# Nanobody swaps against a Natrialbaceae polyketide cyclase

Target, a polyketide cyclase from Natrialbaceae: MSDDRPVAVTLENRLMSNGYYVTDYEETDGGIDLTYEAVSESETVTSHEVGVVVRTVLTIDDEREDWNPGRLEVTSTTTDGSVRGRWHVEASWFRELAGGLSSLEFSERVLETVRTPLEE

Starting nanobody: QVQLQESGGGLVQPGGSLRLSCAASGFTINGRWMSWVRQAPGEGREWVSSIFDIFNFIYYADSVKGRFTIARDNVKNTLYLLMDSLKSDDTAVYYCARGLPSSTELNSWGQGTQVTVSS

A model of the two together, with the target as the first chain:
């Protein structure tokens, strides 16, 4: 049975279940521009939370035959709105993963996009 | 066509070890949740373990933590369950499955492999 709920609702609910509270969501050019807040001792985005978001998007992709992720842009914030970091996944990287790109190479590409206030 | 084929089950004594394998064809296990589920005679299915390899998310049921290890070989497109310190309560048919053990997310699993733990 197909799920007719918008991907945004599913994504938000699942990120909230992992402690990441979506504060802004937009769909642009077939992609997603996502902002979430997290309560964390780290002032900057961690590789673990990058992994949770990526995992969630890929899980939705596997569940929904009529949806594939496009470019994913992500901003992580503290609860008071300070930026913890920004990162992205190119649409082509999701497609290459299905075509045999290794999990390690995929993860390395994504982590190389991470930009934090301490580095900017 | 998506296919999953489990192997490696057998009869072991309590305290023994087994390694289960699940060969996948028709899809890549890369970037997907893969799970082990078991079913004892006359009982419902019980989730055992799940793995999502990107950033290495691995989860176990409380009943098997510390004794079982889930693993994968993406080159061979194969999922494994390493079972140590087996108990009679582990007797079941073991299935591998694509996805998580929600009713809407398990859309393929194999024929299963029997594990019997008895003295």
């Amino acid at each position: 049975m197909s799920d007719d709920r918008p991907v945004a609702v599913t994504l938000e609910n699942r990120l909230m279940s992992n402690g990441y509270y979506v504060t802004d969501y937009e769909e642009t050019d077939g992609g997603i521009d996502l902002t979430y807040e997290a309560v964390s001792e780290s002032e900057t985005v961690t590789s673990h939370e990058v992994g949770v978001v990526v995992r969630t998007v890929l899980t939705i992709d596997d569940e929904r035959e009529d949806w594939n992720p496009g470019r994913l842009e992500v901003t992580s914030t503290t609860t008071d709105g300070s930026v913890r970091g920004r990162w992205h996944v190119e649409a082509s990287w999701f497609r290459e993963l299905a075509g045999g790109l290794s999990s390690l190479e995929f993860s390395e590409r994504v982590l190389e996009t991470v930009r934090t206030p301490l580095e900017e | 066509q998506v296919q999953l084929q489990e192997s490696g089950g057998g009869l072991v004594q309590p305290g023994g070890s087994l390694r289960l394998s699940c060969a996948a064809s028709g899809f890549t296990i890369n970037g997907r949740w893969m799970s082990w589920v078991r079913q004892a005679p006359g009982e419902g299915r019980e989730w055992v373990s799940s793995i999502f390899d990107i950033f290495n998310f691995i989860y176990y049921a409380d009943s098997v933590k510390g004794r079982f290890t889930i693993a994968r070989d993406n080159v061979k497109n194969t999922l494994y369950l390493l079972m140590d310190s087996l108990k009679s309560d582990d007797t079941a048919v073991y299935y591998c499955a694509r996805g998580l053990p929600s009713s809407t997310e398990l859309n393929s699993w194999g024929q299963g492999t029997q594990v019997t733990v008895s003295s």

All structures and binding changes here are computed predictions, not laboratory measurements.

## Trial 1: I54V

What happens when binder I54 (numbered sequentially along the chain), in the CDR2 loop, shortens to valine?

Prediction: I54V is predicted to bind more tightly and becomes the parent sequence, the base for the next trial. Both side chains rest against target L97, S103 and F106. Valine may fit this largely hydrophobic patch more comfortably, but the unchanged contacts do not explain the gain.

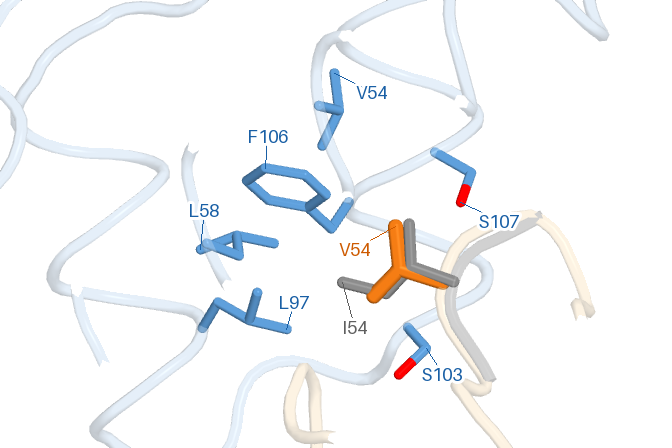
Binder I54V near target L97, S103 and F106, with the old side chain gray, the new one orange and target residues blue. Dashes in these pictures mark polar contacts in a single prediction; only those that persist from model to model count as bonds in the text.

## Trial 2: F52I

Can isoleucine stand in for the aromatic ring of binder F52 in CDR2?

Prediction: F52I is strongly disfavored by the calculation, so the parent sequence stays. F52 lies against target R55 and L58, whereas the variant has no reliable placement. A flat ring probably covers the arginine and leucine side chains in a way that branched isoleucine cannot.

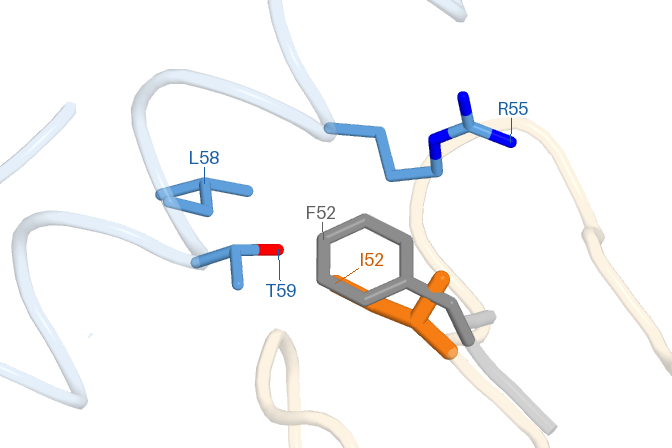
Binder F52I beside target R55, L58 and T59.

## Trial 3: F52L/Y59R

How does leucine fare at that position when binder Y59, also in CDR2, becomes arginine?

Prediction: F52L/Y59R is predicted to bind far more weakly and is set aside. In the parent sequence, both residues engage target R55, F52 through packing and Y59 through a hydrogen bond. The variant's position is uncertain. Losing the ring at 52 or bringing a positive charge near target R55 could each be responsible.

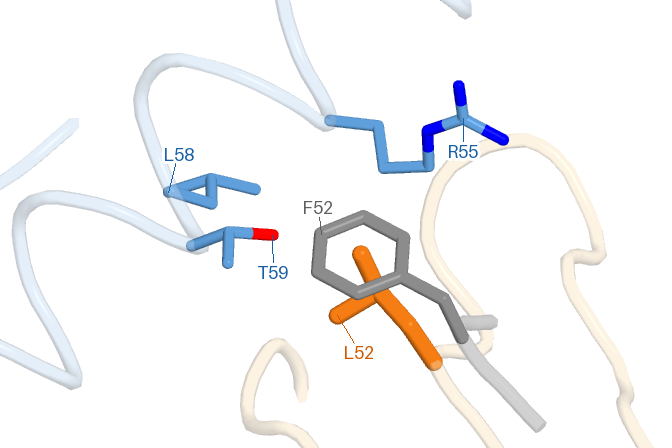
The binder's F52L swap with target R55, L58 and T59.

## Trial 4: F55Y/F57P/N107D

What if the binder takes tyrosine at 55 and proline at 57 in CDR2, plus aspartate at 107 in CDR3?

Prediction: The calculation heavily disfavors F55Y/F57P/N107D, and none of the swaps is kept. Binder F55 nestles among target V50, G51, V54, S107 and L111, and binder F57 covers target G51, V52 and R55, while binder N107 has no consistent partner. The variant yields no trustworthy complex. A buried hydroxyl or a proline-distorted loop might be to blame, but the effects cannot be separated.

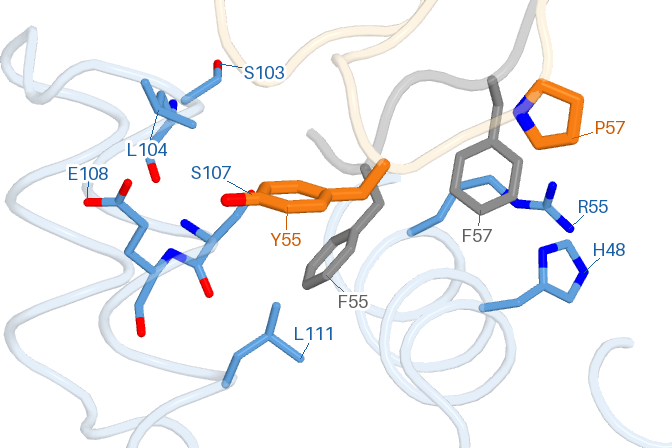
Binder F55Y/F57P overlaid on the parent pose, near target H48, R55, S107 and L111.

## Trial 5: G31R/F55I/E105D

What comes of giving the binder arginine at 31 in CDR1, isoleucine at 55 and a shorter acid at 105 in CDR3?

Prediction: G31R/F55I/E105D is expected to bind much more weakly, leaving the parent sequence in place. Binder G31 only grazes target L58, L97 and S103, and binder E105 makes no lasting contact. With the new contacts unresolved, crowding by arginine and loss of the binder's F55 ring are both plausible causes.

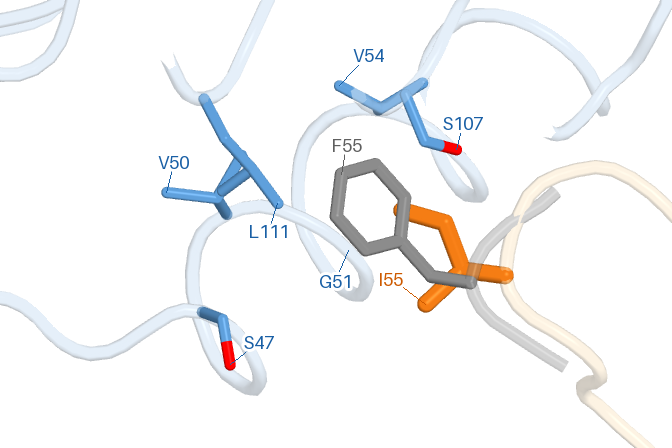
Binder F55I among target V50, G51, V54, S107 and L111.

## Trial 6: F57M

Does flexible, hydrophobic methionine serve in place of binder F57?

Prediction: F57M is disfavored by a wide margin and is dropped. The original ring lies over target G51, V52 and R55, but the variant cannot be placed with confidence. Glycine leaves a helix surface exposed, and a broad, rigid ring may cover that spot better than a thin chain.

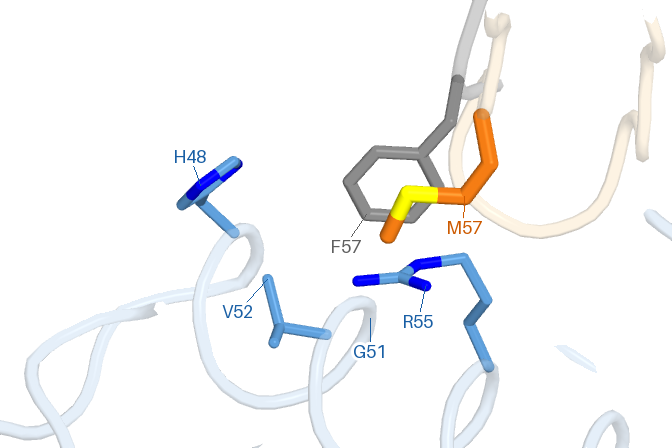
Binder F57M facing target H48, G51, V52 and R55.

## Trial 7: N30Q

What does lengthening binder N30 in CDR1 by one methylene group do?

Prediction: N30Q is favored by the calculation and joins I54V in the parent sequence. Asparagine hydrogen-bonds to the backbone of target L101. Glutamine keeps that bond, adds bonds to the backbone of target L97 and S103, and packs against target L97 and S102. Its extra reach seems to bring the amide to backbone groups around this target loop. Elsewhere, binder V54 gains contact with target L58.

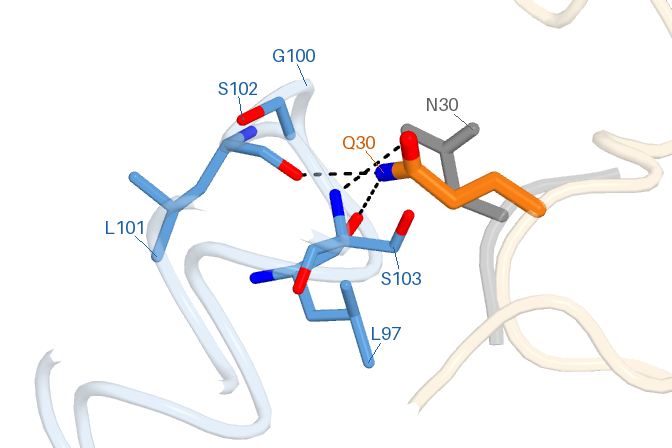
Binder N30Q alongside target L97, L101, S102 and S103.

## Trial 8: V54H

How does the interface respond to histidine in place of binder V54?

Prediction: V54H is predicted to bind far more weakly, so valine remains. Valine now sits against target L58, L97 and F106, all hydrophobic, and the histidine variant finds no dependable arrangement. Together with valine's advantage over isoleucine, this suggests a site suited to a small, nonpolar side chain.

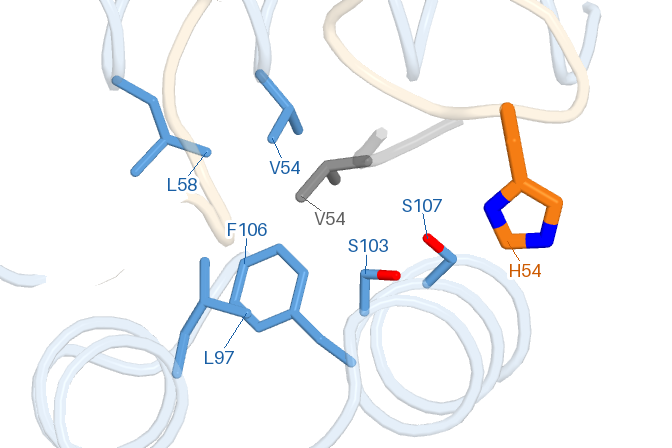
Binder V54H superimposed on the parent pose, with target L58, L97 and F106.

## Trial 9: G31Q/R98K

What follows when binder G31 becomes glutamine and binder R98, in CDR3, becomes lysine?

Prediction: The calculation strongly disfavors G31Q/R98K, and the parent sequence is unchanged. Binder G31 lightly brushes target L58 and L97, while binder R98 forms a salt bridge with target D62. The variant's contacts are too uncertain to read. Glutamine may be too bulky, or lysine may keep the charge without reproducing arginine's geometry.

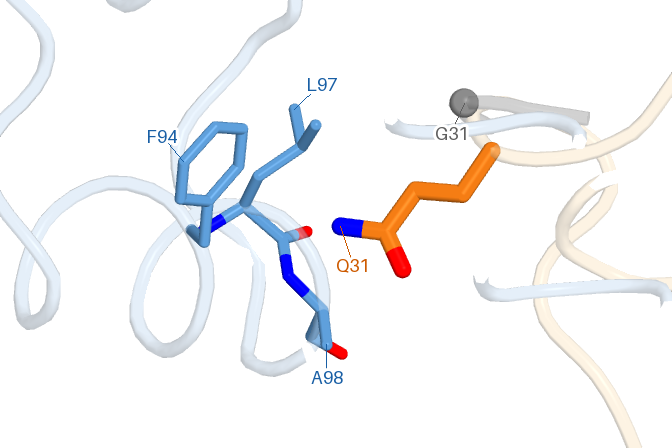
Binder G31Q laid onto the parent pose, near target F94, L97 and A98.

## Trial 10: F55L

Is leucine a workable substitute for binder F55 when nothing else changes?

Prediction: With F55L, the nanobody is predicted to bind much more weakly, and the swap is discarded. Phenylalanine spans two helical stretches of the target, touching V50, G51 and V54 on one and S107 and L111 on the other. The leucine variant has no clear binding mode, suggesting that size and shape matter here along with hydrophobicity.

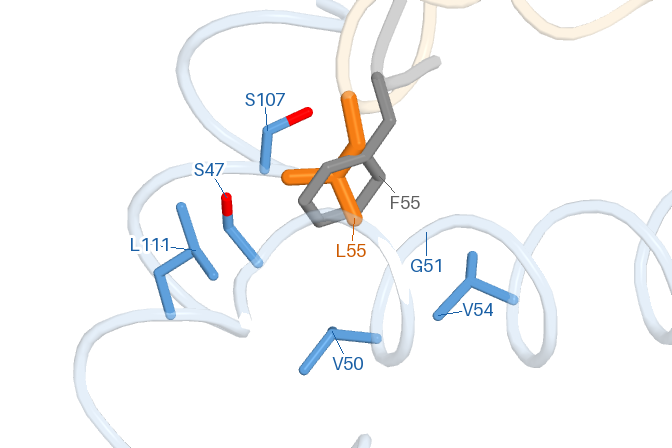
Binder F55L amid target V50, G51, V54, S107 and L111.

## Trial 11: R32K

Does it matter whether arginine or lysine supplies the positive charge at binder position 32 in CDR1?

Prediction: R32K is predicted to bind about as tightly as the parent sequence, which is retained. Arginine both packs against target D62 and forms a salt bridge with it, while lysine keeps only the packing. This particular salt bridge therefore appears to contribute little.

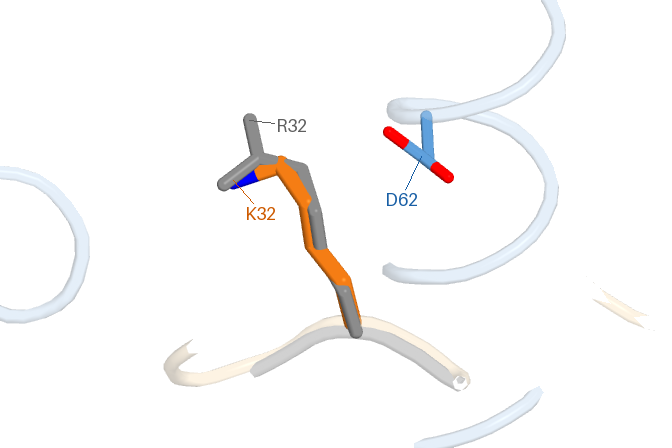
Binder R32K next to target D62.

## Trial 12: F55S

What is the effect of a small, polar serine at binder position 55?

Prediction: F55S is sharply disfavored by the calculation, so phenylalanine stays. The variant cannot be reliably positioned on the target. Serine would presumably leave target V50, V54 and L111 uncovered, and their hydrocarbon side chains offer its hydroxyl no partner.

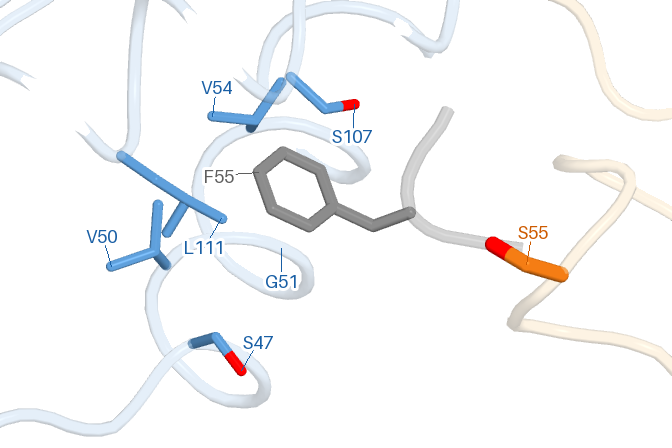
Binder F55S overlaid on the parent pose, among target V50, V54 and L111.

## Trial 13: Q30L/F55T/F57Y

How does the binder do with leucine at 30, threonine at 55 and tyrosine at 57?

Prediction: Q30L/F55T/F57Y is expected to bind far more weakly and is not carried forward. No credible complex emerges. Leucine cannot make the side-chain hydrogen bonds of binder Q30, threonine is much smaller than F55, and tyrosine adds a hydroxyl to the ring facing target G51, V52 and R55. The single swaps at 55 make F55T a suspect, but this trial cannot apportion the loss.

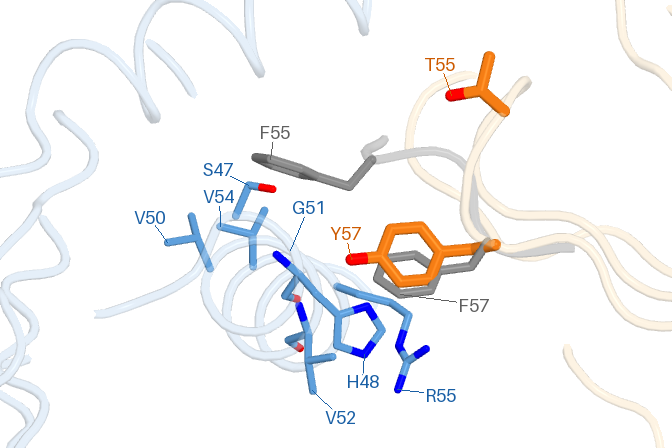
Binder F55T/F57Y superimposed on the parent pose, with target V50, G51, V52, V54 and R55.

## Trial 14: R32K/L106A/N107K

What happens when binder R32K is combined with alanine at 106 and lysine at 107 in CDR3?

Prediction: R32K/L106A/N107K is predicted to bind more tightly, and all three swaps enter the parent sequence. Binder K32 again touches target D62 without the salt bridge, and binder position 106 has no steady contact before or after. Binder K107, unlike the asparagine, packs against target D62 and hydrogen-bonds to its backbone. Since R32K alone is neutral, the CDR3 swaps probably contribute, though neither is tested separately.

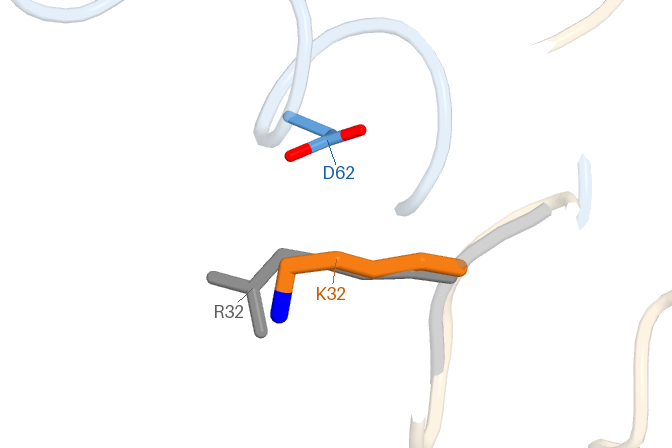
The binder's R32K swap with target D62.

## Trial 15: F52W

Does a larger aromatic side chain, tryptophan, suit binder position 52?

Prediction: The calculation disfavors F52W by a large margin, and phenylalanine is kept. The packing against target R55 and L58 gives way to an ill-defined complex. Because isoleucine also fares badly, the site seems to require phenylalanine's particular size and shape.

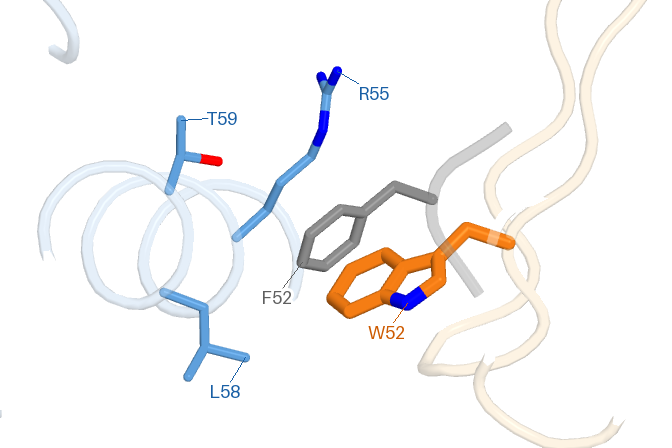
Binder F52W beside target R55, L58 and T59.

## Trial 16: F57I

How does compact, branched isoleucine compare with binder F57?

Prediction: F57I is predicted to bind much more weakly, so the parent sequence stands. The ring's contacts with target G51, V52 and R55 have no dependable counterpart in the variant. As with methionine, a nonpolar chain apparently cannot replace a flat face against this helix.

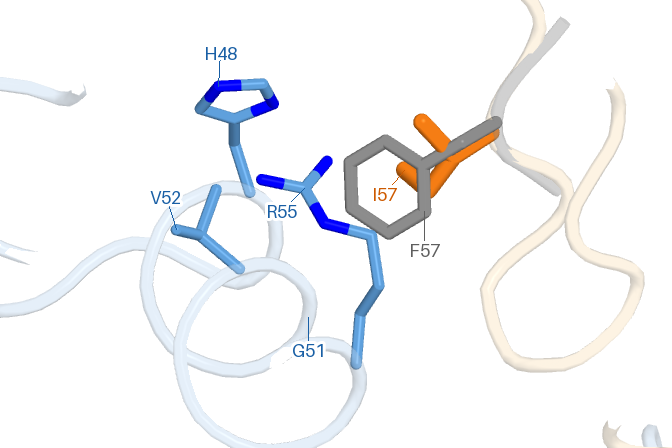
Binder F57I near target H48, G51, V52 and R55.

## Trial 17: G31S/K107F

What if binder G31 becomes serine while binder K107 trades its charge for a phenyl ring?

Prediction: G31S/K107F is favored by the calculation and becomes the parent sequence. Where glycine only skims target L58, serine packs against target L97. Binder position 107 gives up its contacts with target D62 and rests on target E63, possibly along the glutamate's hydrocarbon stem. Either new contact could account for the gain.

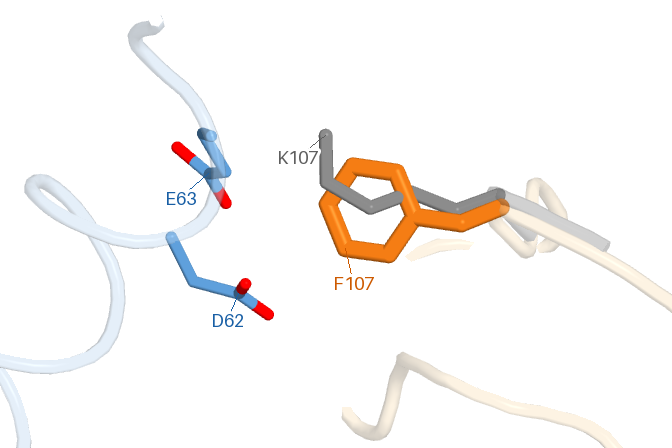
Binder K107F with target D62 and E63.

## Trial 18: W33N

Can asparagine, another hydrogen-bond donor, take over from binder W33 in CDR1?

Prediction: W33N is predicted to bind far more weakly, and tryptophan stays. Asparagine preserves the hydrogen bond to target T59 but loses the packing against target R55 and T59. Tryptophan's value thus seems to lie largely in its broad surface.

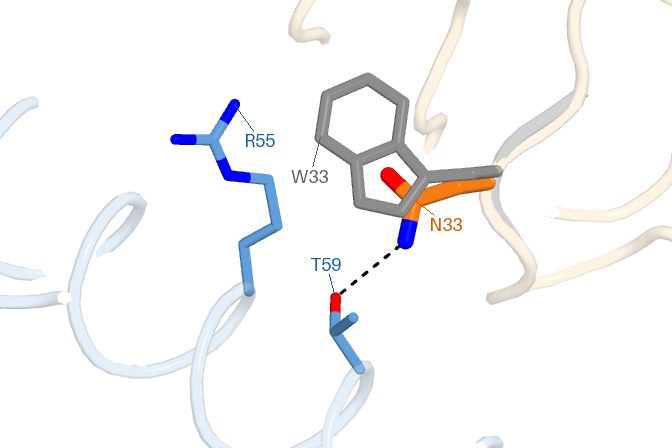
Binder W33N facing target R55 and T59.

## The resulting design and its interface

The best-ranked design comes from trial 17. It differs from the start by N30Q/G31S/R32K/I54V/L106A/N107F and is predicted to bind far more tightly.

Final sequence: QVQLQESGGGLVQPGGSLRLSCAASGFTIQSKWMSWVRQAPGEGREWVSSIFDVFNFIYYADSVKGRFTIARDNVKNTLYLLMDSLKSDDTAVYYCARGLPSSTEAFSWGQGTQVTVSS

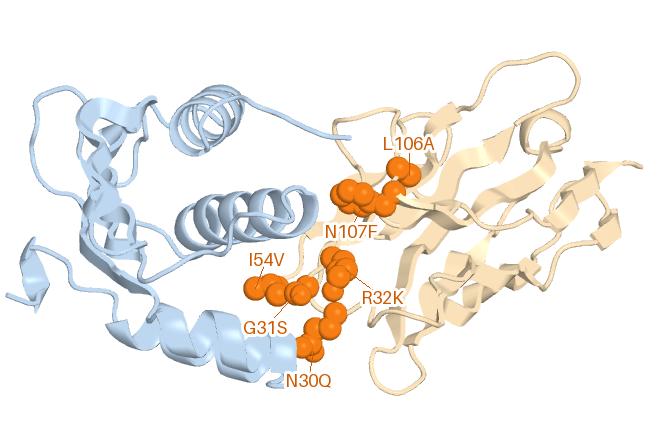
The whole final complex, with the target pale blue, the binder pale orange and side chains that differ from the start as orange spheres.

The predictions favor a binder built around aromatic side chains on the target's helices. Binder W33 covers target R55 and T59, binder F52 meets target R55 and L58, and binder F57 lies across target H48, G51, V52 and R55. Binder F55 bridges from target V50, G51 and V54 to S107, V110 and L111. Beside these rings, a small hydrophobic residue, binder V54, suits target L58, L97 and F106.

Around that core, the calculation favors glutamine at binder position 30, long enough to hydrogen-bond to the backbone of target L101 and S103. The design also holds polar links from binder D53, Y59 and R98 to target S103, R55 and D62, respectively, although none is tested alone. Binder position 32 accepts arginine or lysine, while serine at 31 and phenylalanine at 107 are favored as a pair.

The predictions argue against nonaromatic replacements at binder positions 33, 52, 55 and 57, tryptophan at 52 and histidine at 54. Long side chains at 31 are also suspect, though they appear only alongside other swaps. Overall, they favor keeping the aromatic core intact and adjusting the size and reach of the side chains around it.